# Side-chain chemistry at a nanobody interface with dihydroneopterin aldolase

This site on dihydroneopterin aldolase poses a mixed chemical problem. A helical face rich in alanine and threonine lies beside strands that offer both side chains and backbone groups, and arginines add positive charge. A nanobody must cover the nonpolar patches while compensating the polar groups for the water they lose.

Target sequence: MDRFNPGSSPIHFTVVLPSSARPVREPAEPAQRGAALDIVYIEGFVAQTVIGIDAGELHERQPVQLDLAIGVPSLRACETDRIDDTINYAAVRAELHTLLATHKVQLLEALAEQIARLLIDRFGAQWVRVKLCKPAKFDDVAAVGVIIERQRERFE

Starting nanobody: QVKLQQSGGGLVQPGGSLRLSCAASESIFDIDVLGWYRQAPGNQRELVATITDDGYTHYADSVKGRFTISRDNAKNTVYLQMNNLEPGDTAVYYCNLVARVGEWEVVDYWGQGTQVTVSS

The two are predicted to dock like this:
């Protein structure tokens, strides 16, 4: 079973899908789907942004944390040892700071979508998972957030 | 506590140049992002330019090609060189430092603001 379904997924009903017994992957047609993706990671990225709909959130910057998994179909960096053949982490970090400083959305889901599109459109990601969190207001909850997965669309 | 002292603003004719400076009161060489924002009367504060500790820069579309941000880490100072100034650049300019001081603790430091006025 291929453990990844590129970008698909989800759930036909809403919101929170219990993560019970589903295996992460299922083997499938190896050709188009058997092309391995290398996953590069950025974890624990923290920056300030204005996000949320509560009155106290509309004008005040607050910390958000991002964990990113970025799928690339590249064996070239393994062969060439060149940064041009892989994701440039410093460039991604810089573009994230810019996006977080200039975006106009209020919902975490909308911001996560913009981050996913940035990675796909500007950095050539074939697949991304974006985990975006902010501090919770409850003493017994450390953070609230969203996780989304997106993949590069193909024309038929 | 970090304090930011700005200098370099003033009145200039269209087409002129100014250089803004923002110096931190303490050594803070681990600052990840430095930036300049501006606020014209009646408008919200908007991003003008940023620079990361890795040297990557970003500019608002309205200032690309005319403004240059730079940092001198030895002096803990960020600069904004503004060329070909236009009346639409008239605003109070603020420098901003963003420092991560804990797992969820990010602190913004803001300069006092520097008026830039472009008028014929």
């Amino acid at each position: 079973m291929d453990r990844f379904n590129p970008g698909s997924s989800p759930i036909h009903f809403t919101v929170v899908l219990p993560s019970s017994a589903r295996p992460v992957r299922e083997p499938a047609e190896p050709a188009q789907r058997g092309a391995a993706l290398d996953i590069v990671y950025i974890e624990g990225f923290v920056a300030q942004t204005v996000i949320g709909i509560d009155a106290g959130e509309l004008h005040e910057r607050q910390p958000v944390q991002l964990d990113l998994a970025i799928g690339v179909p590249s064996l070239r960096a393994c062969e060439t040892d060149r940064i041009d053949d892989t994701i440039n982490y410093a460039a991604v970090r810089a573009e994230l700071h810019t996006l977080l400083a200039t975006h106009k959305v209020q919902l975490l889901e909308a911001l996560a979508e913009q981050i996913a599109r940035l990675l796909i459109d500007r950095f050539g990601a074939q697949w991304v998972r974006v985990k975006l969190c902010k501090p919770a207001k409850f003493d017994d909850v450390a953070a609230v957030g969203v996780i989304i997965e997106r993949q590069r669309e193909r024309f038929e | 506590q970090v304090k930011l002292q700005q200098s370099g603003g003033g009145l200039v004719q269209p087409g002129g140049s100014l250089r803004l400076s923002c110096a931190a009161s303490e050594s803070i060489f681990d600052i990840d992002v430095l930036g300049w924002y501006r606020q014209a009367p009646g408008n919200q504060r908007e991003l003008v330019a940023t620079i990361t500790d890795d040297g990557y820069t970003h500019y608002a579309d309205s200032v690309k090609g005319r403004f240059t941000i730079s940092r001198d880490n030895a002096k803990n100072t960020v600069y904004l060189q503004m060329n070909n100034l236009e009346p639409g650049d008239t605003a109070v300019y603020y420098c901003n430092l963003v420092a991560r001081v804990g797992e969820w603790e990010v602190v913004d430091y803001w300069g006092q603001g520097t008026q830039v006025t472009v008028s014929s």

All structures and effects on binding described here are computed, and none is measured. Each trial is compared with the parent sequence, meaning the best design up to that point, and every swap is in the nanobody.

## CDR3 and its neighbouring loops

Trial 1, Asp32Glu+His58Tyr+Trp104Leu, is predicted to be harmful. In the parent sequence, binder Asp32 forms a salt bridge with target Arg93, His58 rests on target Thr98, and Trp104 lies against target Gln65, Cys133 and Ala143. The variant cannot be placed reliably on the target, and no single swap can be blamed.

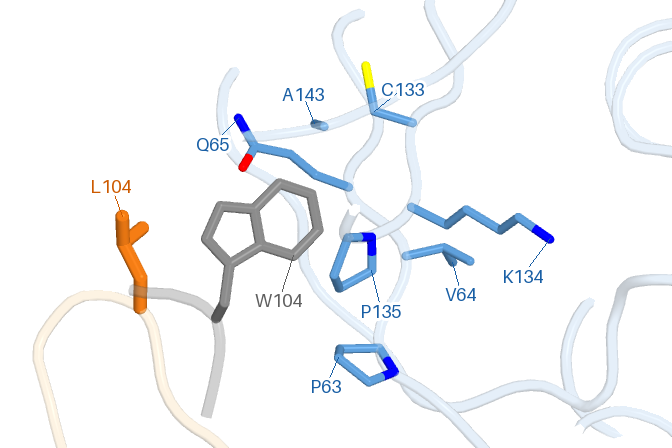
Trp104Leu is shown near target Gln65, Cys133 and Ala143, with the old side chain gray, the new one orange and target residues blue. These views use one predicted model apiece and draw its polar contacts as dashes; a bond that most other predictions lack is treated as absent in the text.

In trial 2, Val107Phe ranks worse. Binder Val107 only grazes target Gln48, and the variant has no dependable docked position. The larger ring may disturb CDR3, but the contacts do not explain the loss.

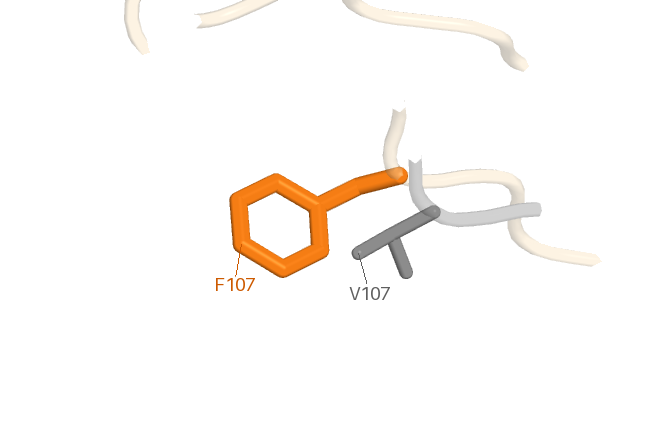
Val107Phe is overlaid on the earlier pose, with no target residue near enough to draw.

With Arg100Asp, trial 3, predicted affinity decreases. Binder Arg100 hydrogen-bonds to the backbone of target Gly44 and leans on target Val46, whereas the variant yields no convincing complex. Aspartate, short and negatively charged, probably replaces neither interaction.

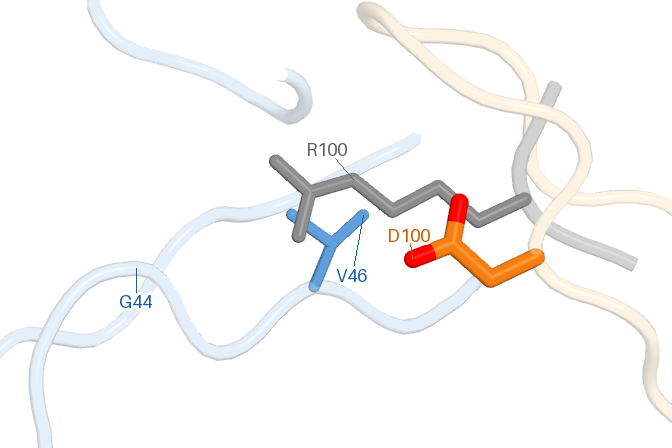
Arg100Asp is shown beside target Gly44 and Val46.

Trial 4, Trp104Phe, comes out behind in the prediction. Tryptophan spans target Gln65, Cys133 and Ala143, and with phenylalanine the binding mode becomes uncertain. Aromatic character alone seems insufficient, so the breadth of the indole may matter.

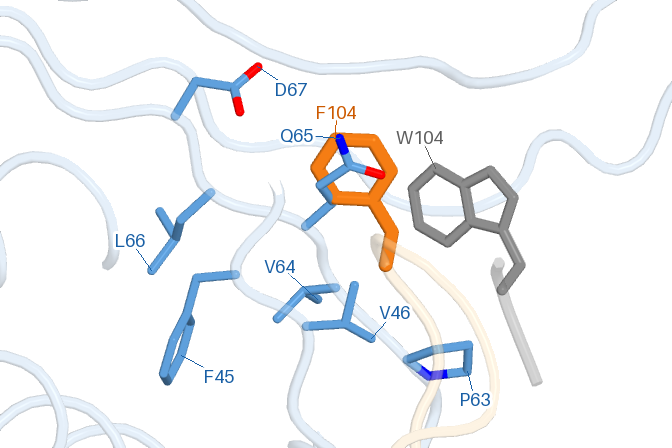
Trp104Phe is overlaid near target Val46, Pro63, Val64 and Gln65.

Trial 5 combines Asp53Met+Trp104Met+Val107Leu and is predicted to bind worse. It removes the binder Asp53 charge that pairs with target Arg93, replaces the indole, and alters a residue at the fringe of target Gln48. No trustworthy arrangement emerges, and the effects cannot be separated.

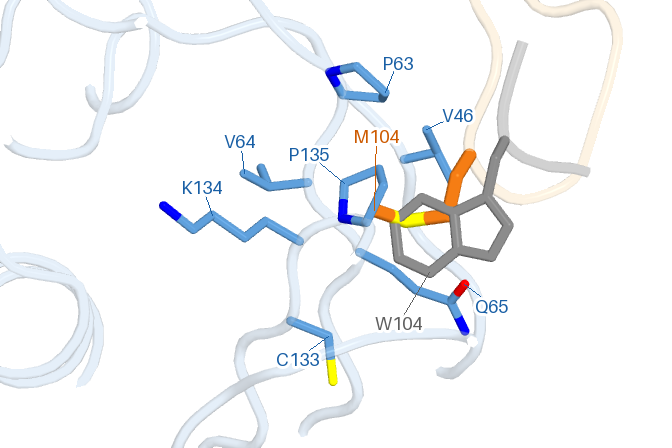
Trp104Met is overlaid near target Val46, Pro63, Gln65 and Cys133.

Val106Pro, in trial 6, is predicted to be harmful. Binder Val106 sits against target Val46 and Gln48, and its backbone hydrogen-bonds to the latter. Proline lacks an amide hydrogen and restricts the backbone, either of which could explain why the variant finds no clear placement.

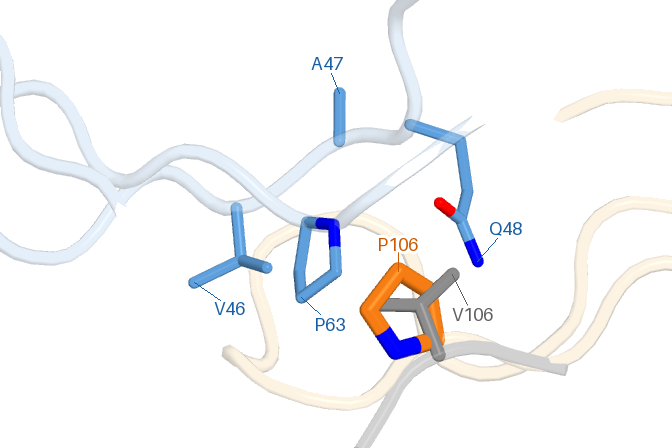
Val106Pro is overlaid beside target Val46, Ala47, Gln48 and Pro63.

Trial 7, Arg100Gln, is predicted to be harmless, ranking about level with the parent sequence. Glutamine keeps the packing against target Val46 but gives up the hydrogen bond to target Gly44. Neither that bond nor the positive charge appears essential in this background. The swap is not retained.

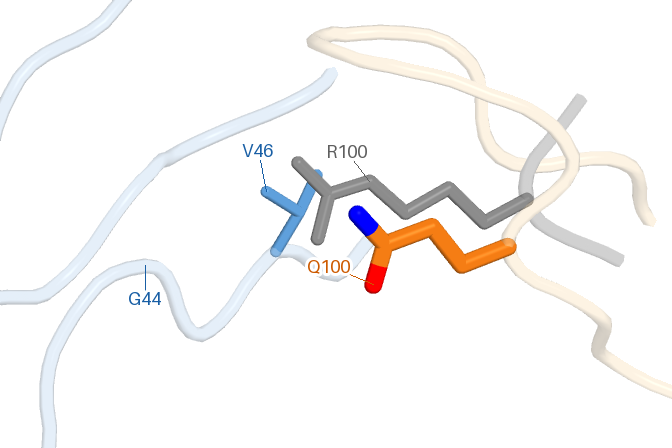
Arg100Gln is shown with target Gly44 and Val46.

## The helical face and the rim of the site

In trial 8, Tyr56Leu ranks worse. Binder Tyr56, in CDR2, covers target Ala90, Ala91 and Ala94, while the leucine variant cannot be docked with confidence. Alanines make a shallow surface that plausibly suits a flat ring better than a branched chain.

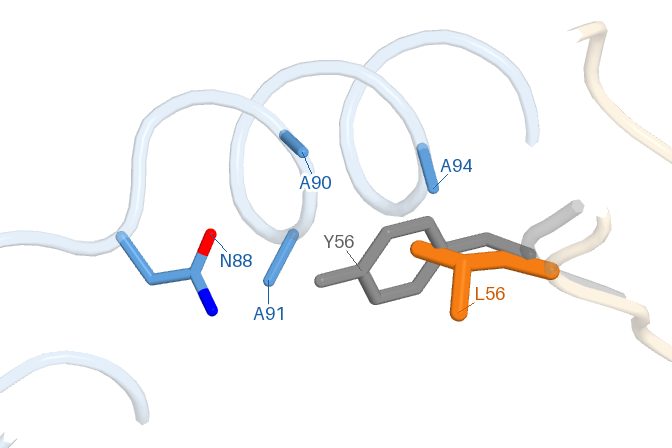
Tyr56Leu is shown against target Asn88, Ala90, Ala91 and Ala94.

Trial 9, Glu103Arg, comes out ahead in the prediction. Both side chains merely brush target Val46, so direct contacts do not account for the gain. Reversing the charge may alter longer-range electrostatics or the way CDR3 settles. The swap enters the parent sequence.

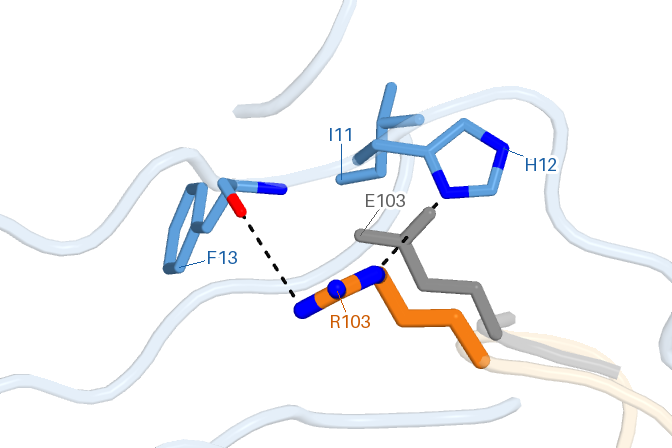
Glu103Arg is shown near target Ile11, His12 and Phe13, with the old binder laid onto the new pose.

With Tyr56Asn, trial 10, predicted affinity decreases sharply. In the current parent sequence, Tyr56 hydrogen-bonds to target Asn88 as well as covering the alanines, and the variant has no reliable binding mode. As neither nonpolar leucine nor polar asparagine substitutes, the ring's size and shape probably matter, perhaps together with its hydroxyl.

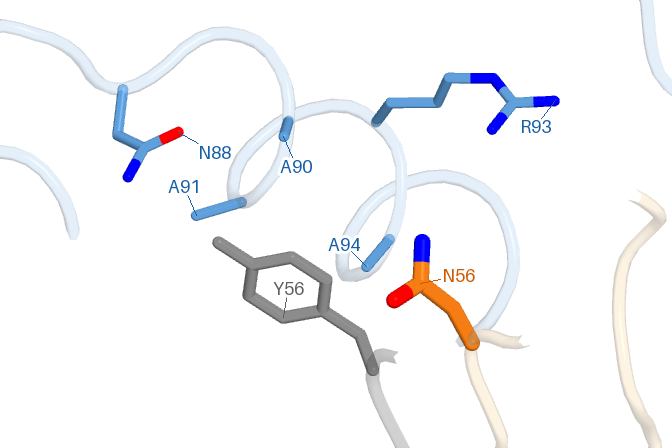
Tyr56Asn is shown with target Asn88, Ala90, Ala91, Arg93 and Ala94.

## CDR3 along the target strands and adjoining loop

Trial 11, Asn96Pro, is predicted to bind far worse. Binder Asn96, at the base of CDR3, makes only glancing contact with target Arg61, yet the variant cannot be positioned with any certainty. The likely cost is structural, since proline may distort the backbone leading into the loop.

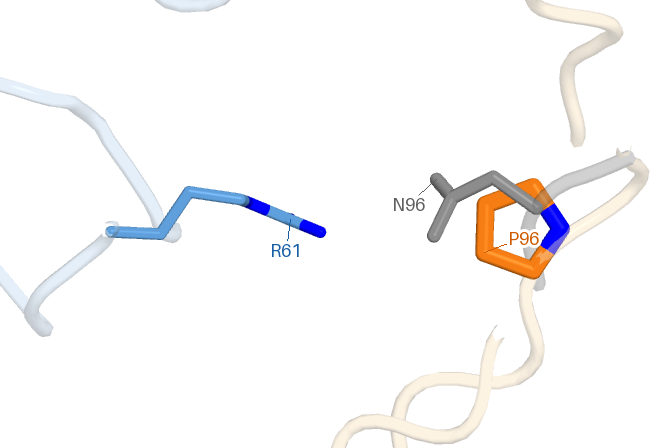
Asn96Pro is shown near target Arg61.

In trial 12, Arg100Tyr comes out behind in the prediction. Binder Arg100 now hydrogen-bonds to the backbone of target Val46. Tyrosine instead lies against target Val46, Ala47, Gln48 and His97 and bonds to the Gln48 backbone. The nanobody shifts, so that its Asn96 bonds to target Arg61 and its Arg103 engages target Gln65, while its Val106 loses the backbone bond to target Gln48. The added contacts apparently do not repay the rearrangement.

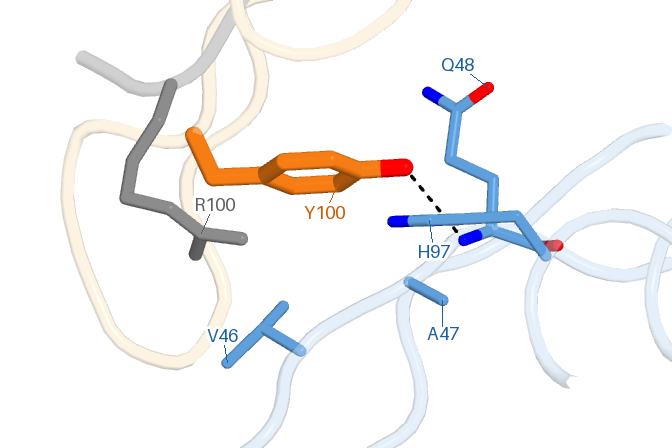
Arg100Tyr is shown among target Val46, Ala47, Gln48 and His97.

Trial 13, Val106Met, is predicted to be helpful. Packing moves from target Val46 and Gln48 to Ala47 and Gln48, and the backbone hydrogen bond to Gln48 persists. Binder Arg103 also gains a bond to the backbone of target Gly44. The longer, unbranched methionine may let the loop fit the strand more closely, and it is carried forward.

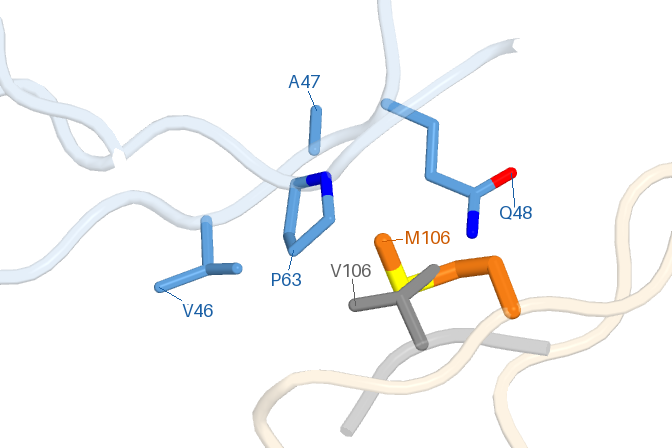
Val106Met is shown beside target Val46, Ala47, Gln48 and Pro63.

## Polar contacts across the interface

With His58Asn+Val98Glu+Gly102Ala, trial 14, predicted affinity increases. Binder Asn58 hydrogen-bonds to target Thr98, where histidine simply rested. Binder Glu98 forms a salt bridge with target Arg61, which valine scarcely reached. Binder position 102 has no lasting target contact before or after. The new polar pairings are plausible contributors, but no swap is tested alone. All three join the parent sequence.

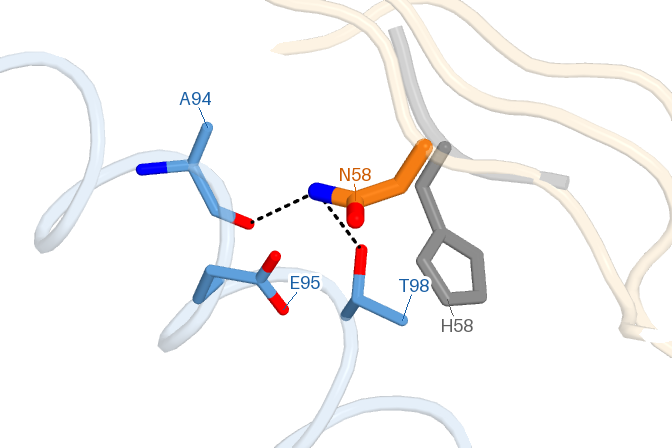
His58Asn is shown with target Ala94, Glu95 and Thr98.

Trial 15, Arg100Ser, ranks far worse. Serine keeps the hydrogen bond to the target Val46 backbone and adds packing there, so its own contacts do not explain the drop. However, binder Arg103 leaves target Gly44 and Val46 for Gln65, while binder Trp104 picks up target Val64 and Cys133. A long, flexible side chain at position 100 may help to organize CDR3. That would fit the tolerance of glutamine and the losses with aspartate, tyrosine and serine, although the backgrounds differ.

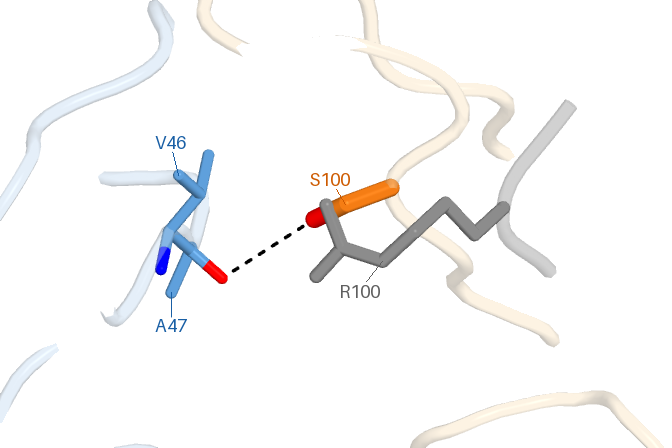
Arg100Ser is shown beside target Val46 and Ala47.

In trial 16, Asp32Gln is predicted to be very harmful. The salt bridge to target Arg93 gives way to neutral side-chain and backbone hydrogen bonds. Binder Met106 gains contact with target Val46, but binder Arg100 loses its bond there, and binder Arg103 no longer nestles against target Gly44 and Val46. The charge pair in CDR1 may therefore help to orient the whole nanobody.

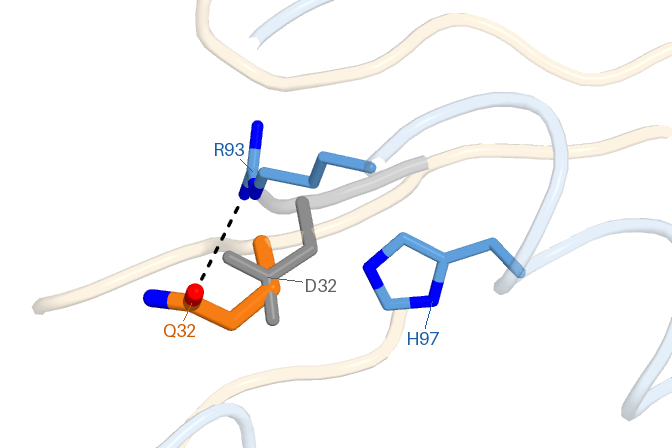
Asp32Gln is shown with target Arg93 and His97.

## The assembled interface

The best design comes from trial 14 and carries His58Asn+Val98Glu+Gly102Ala+Glu103Arg+Val106Met. It ranks far better than the starting nanobody, and its interface is predicted with moderate confidence.

Final sequence: QVKLQQSGGGLVQPGGSLRLSCAASESIFDIDVLGWYRQAPGNQRELVATITDDGYTNYADSVKGRFTISRDNAKNTVYLQMNNLEPGDTAVYYCNLEARVARWEMVDYWGQGTQVTVSS

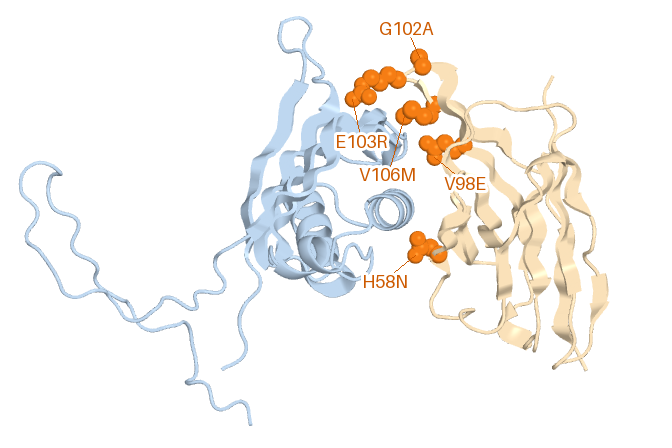
The final complex is shown with the target pale blue, the binder pale orange and side chains that differ from the start as orange spheres.

The predictions favor acidic partners for the target's arginines: binder Asp32, Asp53 and Asp54 around target Arg93, and binder Glu98 and Asp108 at target Arg61. Of these, only Asp32 is tested in isolation. On the helical face, they favor binder Tyr56 over the alanine patch, and the final model pairs the small polar Thr50 and Asn58 of the binder with target Thr98.

Along the target strands, the preferred CDR3 has a long polar side chain at position 100, arginine at 103, tryptophan at 104 and flexible, nonpolar methionine at 106. The predictions argue against neutralizing binder Asp32, shrinking the aromatics at 56 or 104, placing a short side chain or tyrosine at 100, putting phenylalanine at 107, or introducing proline at 96 or 106. Extra contacts at one position do not ensure better predicted binding when neighbouring residues lose theirs.